# Reading a minibinder interface on malonate decarboxylase holo-ACP synthase

The surface this minibinder covers on Acinetobacter malonate decarboxylase holo-ACP synthase has three main parts: a strand near the N-terminus, a second exposed strand, and a greasy patch formed by a short helix and the loop after it. The 66-residue binder pairs its own strands with the first two and rests its helices on the third.

Target sequence: PEELTHVDLQQFEHLAERLQSISSIMKNFSGCWGYTGSFGFELATGIKTVTQHSDIDLLIRAEQPFAKTQAIELLENFQQAGLNVDIQLQLPQGGLALKEWAGKSGNVLLKRSDGAVLVDNPWT

Starting binder: NLYFVIEIDGKPIFVFFDESELSSVEEIIEKNNLDIEEVKEEVRKRIKESRSKALKKLLEFLDKLQ

All structures and binding outcomes here come from computation, and none has been measured. Each variant is compared with the incumbent, the best design so far, and every swap is in the binder.

## Val5Thr + Lys11Met + Val25His

In the model, do these swaps tighten or loosen the complex?

Prediction: They tighten it, and the variant becomes the incumbent.

On the binder's second strand, Lys11 only grazed target Lys27, whereas Met11 lies against target Ser23, Lys27 and Trp33. Thr5 and His25 keep their predecessors' contacts. Methionine's flexible, nonpolar chain is a plausible contributor, though the three swaps arrive together.

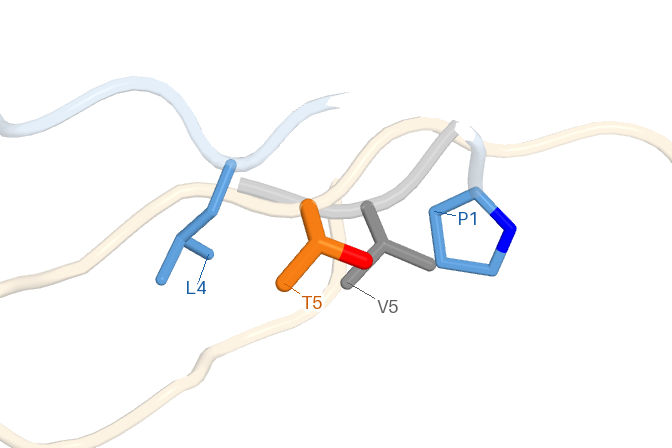
Val5Thr beside target Pro1 and Leu4, with the old side chain gray, the new one orange and target residues blue. These views use one predicted model apiece and draw its polar contacts as dashes; the text goes by what most predictions agree on, which may be fewer bonds.

## Ile13Tyr

With Ile13Tyr, is binding tightened or loosened?

Prediction: Loosened, by the look of it.

Tyrosine keeps this second-strand position against target Trp33 and Tyr35 and adds a hydrogen bond to target Ser23. However, binder Met11 loses Ser23, suggesting that the larger ring crowds its neighbors.

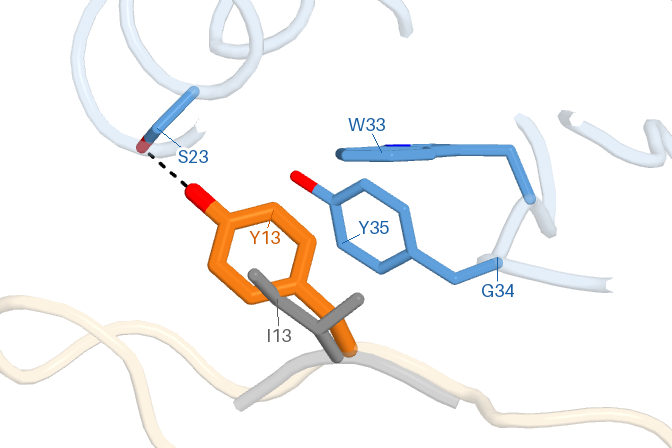
Ile13Tyr with target Ser23, Trp33, Gly34 and Tyr35.

## Glu7Gln + Phe16Leu

Could this pair boost affinity for the target?

Prediction: No, it likely reduces binding.

Gln7 preserves the first strand's backbone pairing. On the second strand, Phe16 spanned target Cys32, Trp33, Gly34, Leu59 and Arg61, and leucine no longer reaches Cys32 or Arg61. Losing the broad ring is the likelier cost.

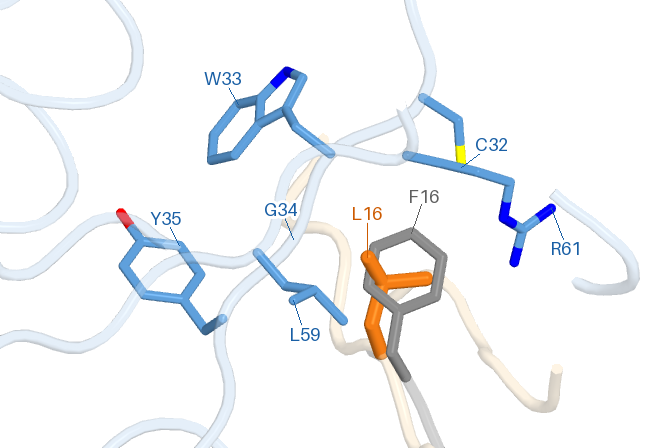
Phe16Leu with target Cys32, Trp33, Gly34, Tyr35, Leu59 and Arg61.

## Glu21Asn

Does Glu21Asn make the modelled complex tighter or looser?

Prediction: It makes it looser.

Both side chains hydrogen-bond to target Thr36 from the binder's first helix. Distant contacts shift, but nothing at this position explains the result.

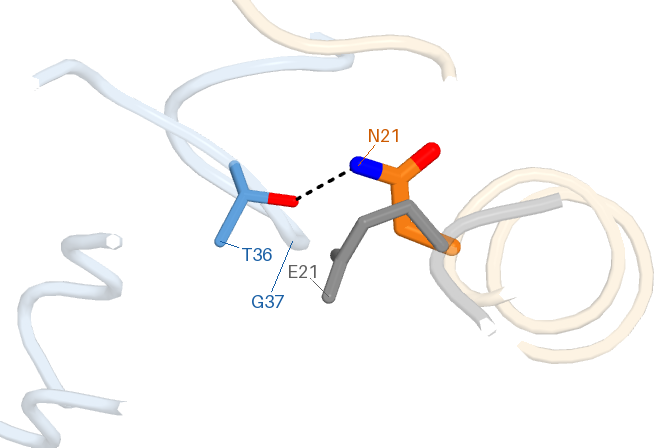
Glu21Asn beside target Thr36 and Gly37.

## Thr5Ile + Met11Lys + Glu21Gln

With these three, does binding strengthen or weaken?

Prediction: It appears to weaken.

Ile5 makes the same contacts as threonine, and Gln21 keeps its bond to target Thr36 while adding Leu59. Lys11, though, only brushes the patch where methionine nestled, again hinting that this spot prefers a nonpolar chain.

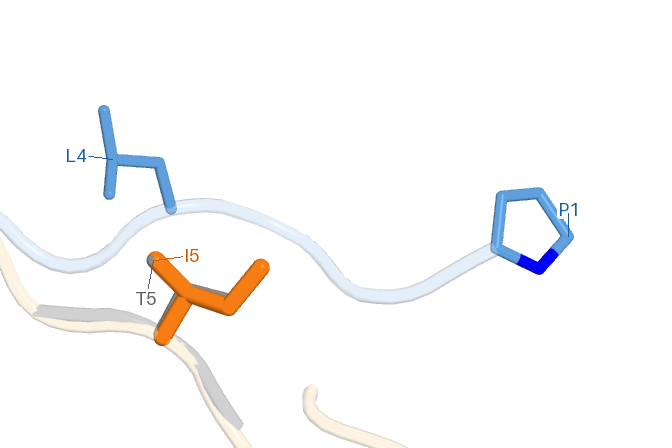
Thr5Ile beside target Pro1 and Leu4.

## Asp18Met + Glu42Lys + Glu49Leu

Might this combination raise affinity?

Prediction: No, it likely lowers it sharply.

In a binder loop, Asp18 hydrogen-bonded to target Gln90, which methionine merely leans on. In the second helix, Lys42 still touches target Ile47, and Leu49 has no lasting contact. The swaps also remove three negative charges and add a positive one, so the cause is hard to locate.

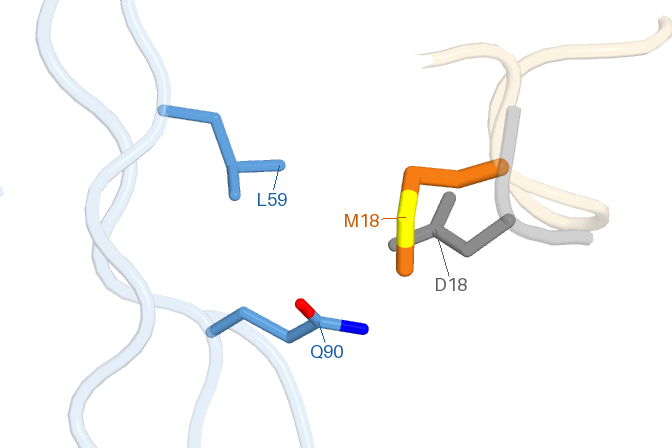
Asp18Met near target Leu59 and Gln90.

## Ile6Lys + Glu7Asp

In the model, is the complex firmer or looser with this pair?

Prediction: It is looser.

Ile6 sat against target Val7 and Leu43, and lysine leaves both. Binder positions 5 and 7 also lose their backbone bonds to the target's N-terminal strand. A charge aimed at a greasy site plausibly unzips the pairing.

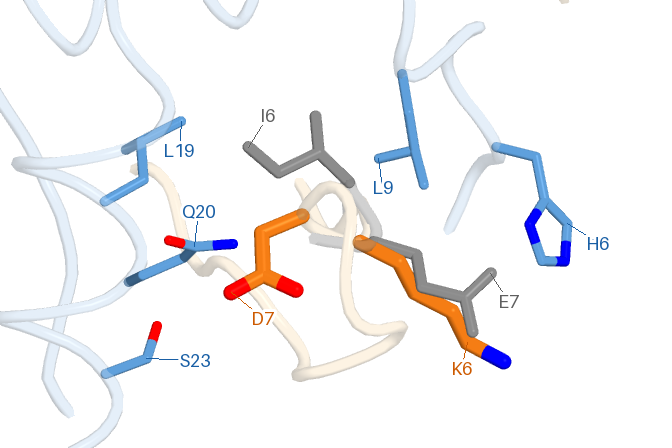
Glu7Asp and Ile6Lys, with the old binder laid onto the new pose, near target His6, Leu9, Leu19, Gln20 and Ser23.

## Phe14Arg

With Phe14Arg, is the hold on the target tightened or loosened?

Prediction: Tightened, it seems, and this variant takes over as incumbent.

Arginine keeps phenylalanine's contacts with target Cys32 and Trp33 and adds a hydrogen bond to the Trp33 backbone. Its long stem and polar tip probably suit an exposed strand edge. Binder Asp9 also gains a backbone bond to target Val7.

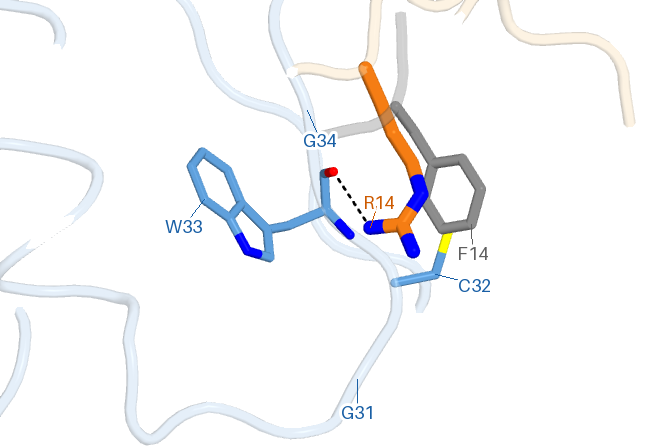
Phe14Arg with target Gly31, Cys32, Trp33 and Gly34.

## Asn1Ser + Leu34Val

Could these swaps improve binding?

Prediction: No, they likely reduce it.

At the binder's N-terminus, Ser1 still bonds to target Arg61, now through its backbone, and also reaches Gln90. Leu34, in the loop after the first helix, covered target Phe41 and Ile47. The shorter valine misses Phe41, which may be the cost.

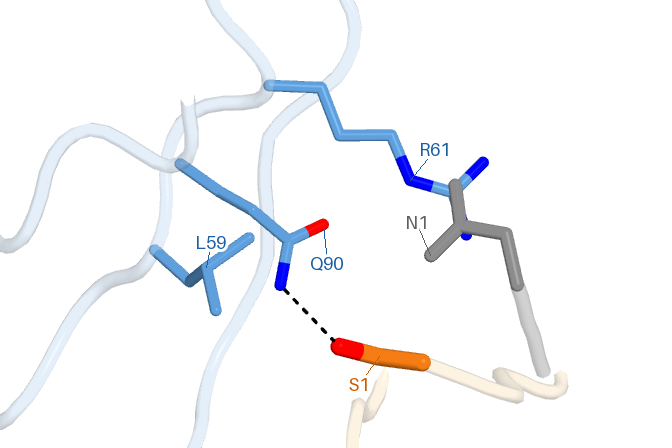
Asn1Ser near target Leu59, Arg61 and Gln90.

## Phe16Lys + Leu58Ser

Does this pair tighten or loosen the computed complex?

Prediction: It loosens it greatly.

Lys16 keeps the backbone bond to target Tyr35, but of the surface the ring covered, only Leu59 remains. Leu58, in the third helix, hardly met the target. The lost ring is the obvious suspect, although serine could also unsettle the binder's fold.

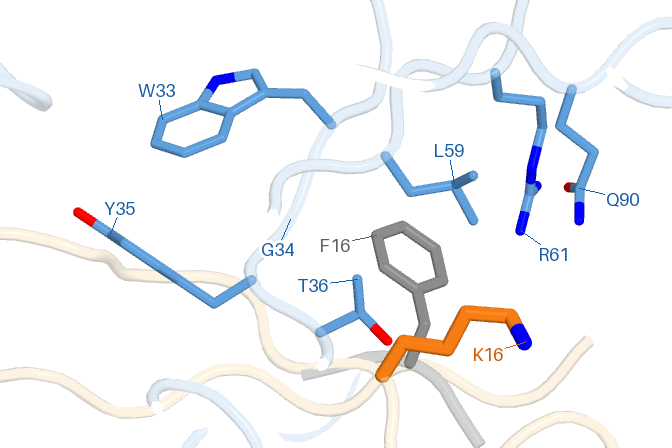
Phe16Lys with target Trp33, Gly34, Tyr35, Thr36, Leu59, Arg61 and Gln90.

## Glu7Asp + Ile13Val + Glu42Asn

With this trio, is binding stronger or weaker?

Prediction: Seemingly neither, so the incumbent stays.

Asp7 retains the strand pairing and a hydrogen bond to target His6, and Val13 still meets target Tyr35. Asn42 adds a bond to the target Thr45 backbone without any net gain. Since Asp7 is tolerated here, Lys6 looks more responsible for the earlier unzipping.

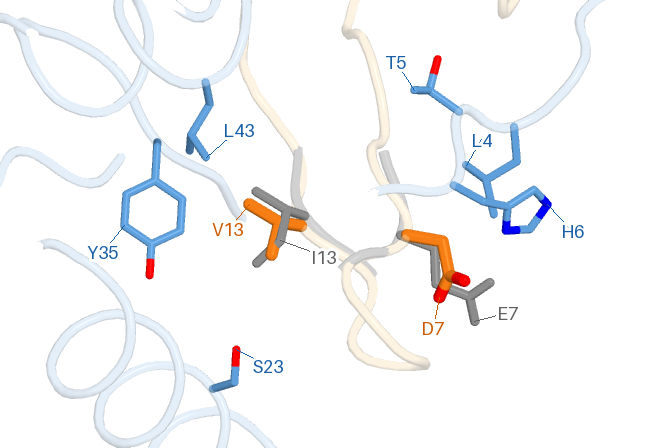
Glu7Asp and Ile13Val with target Leu4, Thr5, His6, Ser23, Tyr35 and Leu43.

## Phe4Met + Glu7Asp

Could these first-strand swaps boost affinity?

Prediction: Yes, they likely do, giving a new incumbent.

Met4 rests on target Ala44 just as phenylalanine did, and Asp7 repeats glutamate's contacts. A subtler improvement in fit is possible, but the contacts do not account for the gain.

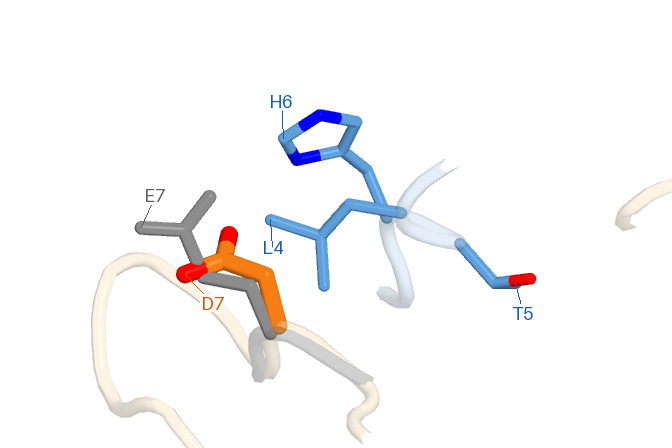
Glu7Asp beside target Leu4, Thr5 and His6.

## Asp7Asn + Glu21Asp + Asn32Ala

In the model, do these swaps tighten or loosen the interface?

Prediction: They loosen it.

Asn7 keeps the backbone pairing but drops the hydrogen bond to target His6, for which an acid may be the better partner. Asp21 stays on target Thr36, while Ala32, ending the first helix, almost loses target Thr49. Either loss could matter.

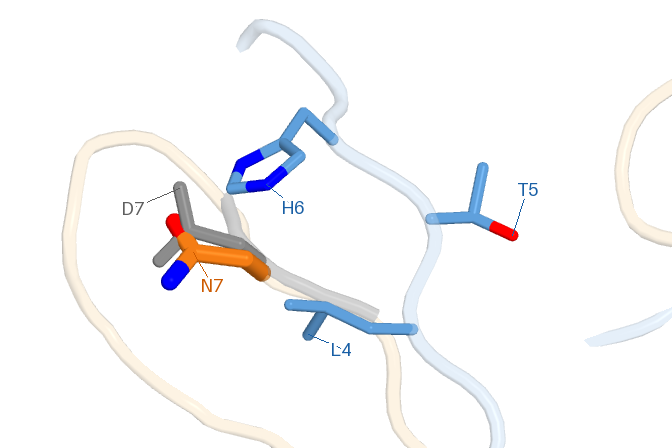
Asp7Asn beside target Leu4, Thr5 and His6.

## Ile6Val + Glu21Thr + Ser52Arg

With these swaps, does the grip tighten or slacken?

Prediction: It appears to slacken a great deal.

Val6 touches target Val7 instead of Leu43, Thr21 moves from target Thr36 to Phe41, and Arg52 finds no steady partner. Binder Phe16 also slips off target Cys32. Isoleucine's extra reach may matter, but several parts of the interface shift at once.

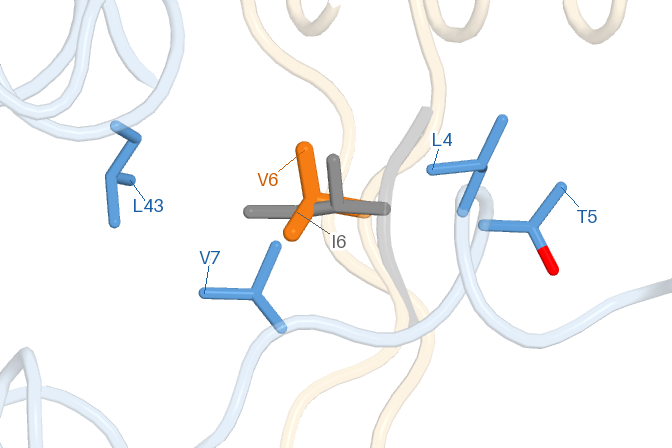
Ile6Val with target Leu4, Thr5, Val7 and Leu43.

## Lys53Ala

Might Lys53Ala raise affinity for the target?

Prediction: No, binding likely stays level, and the incumbent stands.

This third-helix lysine only skimmed target Glu2, and alanine makes no stable contact. Such a fleeting meeting of opposite charges apparently contributes little.

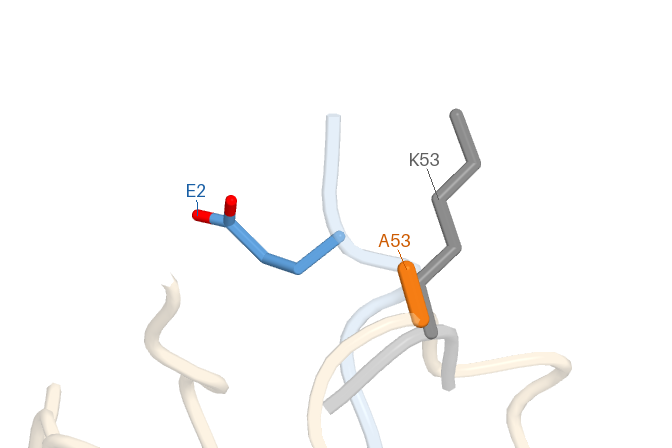
Lys53Ala near target Glu2.

## Met11Gln + Ile29Phe + Glu42Arg

Is the modelled complex tighter or looser with these three?

Prediction: It is much looser.

In the incumbent, Met11 lies along target Leu19, Gln20 and Ser23, whereas glutamine just brushes Ser23. Phe29 and Arg42 keep their respective contacts with target Phe41 and Ile47, though added bulk and reversed charge could carry costs of their own.

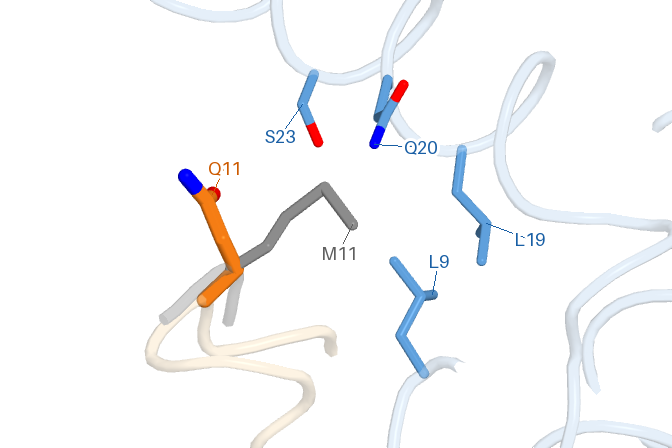
Met11Gln with target Leu9, Leu19, Gln20 and Ser23.

## Met11Gln

With Met11Gln alone, is binding tightened or loosened?

Prediction: Loosened, by the look of it.

Glutamine hydrogen-bonds to target Ser23 but abandons Leu19 and Gln20, so nonpolar coverage seems worth more here than that bond. The drop is smaller than in the previous variant, suggesting that Phe29, Arg42 or both added to that one.

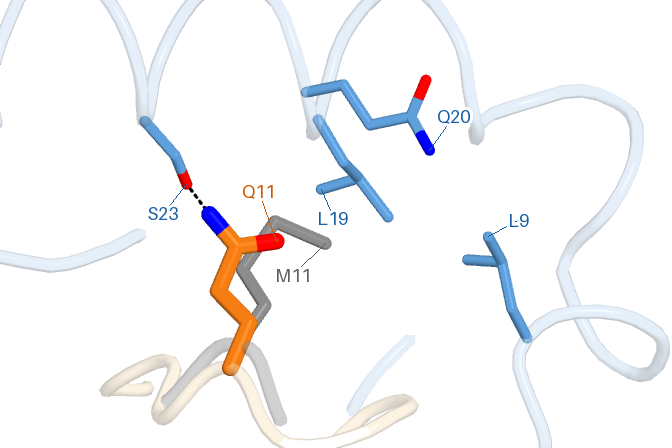
Met11Gln on its own, near target Leu9, Leu19, Gln20 and Ser23.

## Asn1Ser + Glu21Ser + Arg51Gln

Could this combination boost binding?

Prediction: Yes, it likely does, and it replaces the incumbent.

Ser21 hydrogen-bonds to target Thr36, where the incumbent's glutamate only made contact, and binder Thr5 regains its backbone bond to target Thr5. Yet Ser1 loses target Gln90, and in a binder loop Gln51 gives up arginine's salt bridge to target Glu3. The contacts single out no cause.

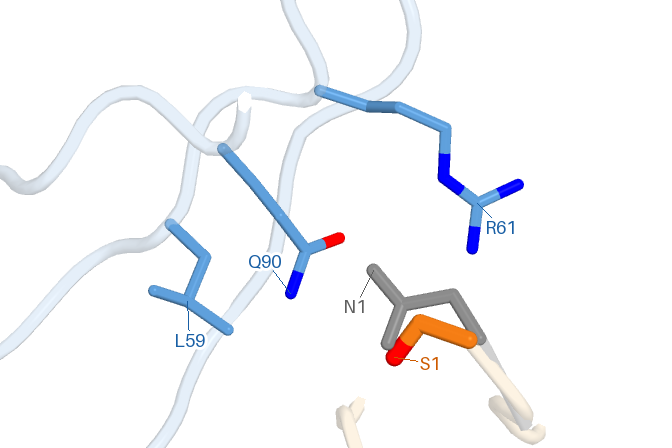
Asn1Ser with target Leu59, Arg61 and Gln90.

## What the target wants

That variant is the overall best, predicted to bind far better than the start and with a confidently modelled interface. It carries Asn1Ser + Phe4Met + Val5Thr + Glu7Asp + Lys11Met + Phe14Arg + Glu21Ser + Val25His + Arg51Gln.

Final binder: SLYMTIDIDGMPIRVFFDESSLSSHEEIIEKNNLDIEEVKEEVRKRIKESQSKALKKLLEFLDKLQ

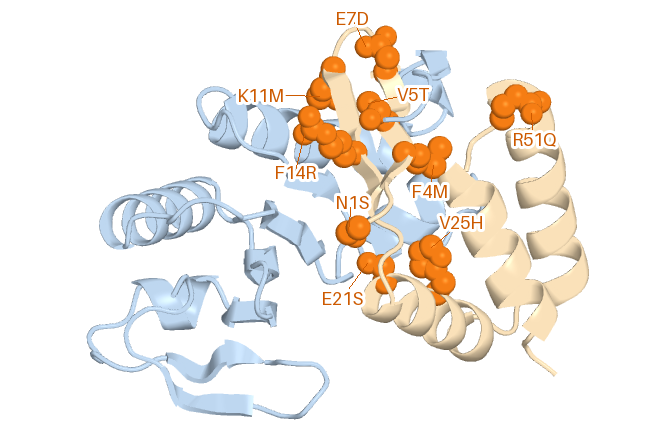
The final complex, with the target pale blue, the binder pale orange and side chains that differ from the start as orange spheres.

The predictions favor a binder that pairs backbones with target Thr5 and Val7 on one side and Tyr35 on the other. Single swaps give the clearest side-chain lessons: methionine over glutamine at binder position 11, against target Leu19, Gln20 and Ser23; isoleucine over tyrosine at 13; and arginine over phenylalanine at 14, where it bonds to the target Trp33 backbone.

Grouped swaps suggest, less firmly, isoleucine at 6 for target Val7 and Leu43, an acid at 7 for target His6, an aromatic ring at 16 across target Cys32 to Gly34 and Leu59, and leucine at 34 over target Phe41 and Ile47. Serine is compatible with 21, beside target Thr36, though that position follows no simple rule.

The predictions discourage putting charges at 6, 11 or 16, shortening side chains that cover greasy patches, and trading nonpolar coverage for a lone hydrogen bond.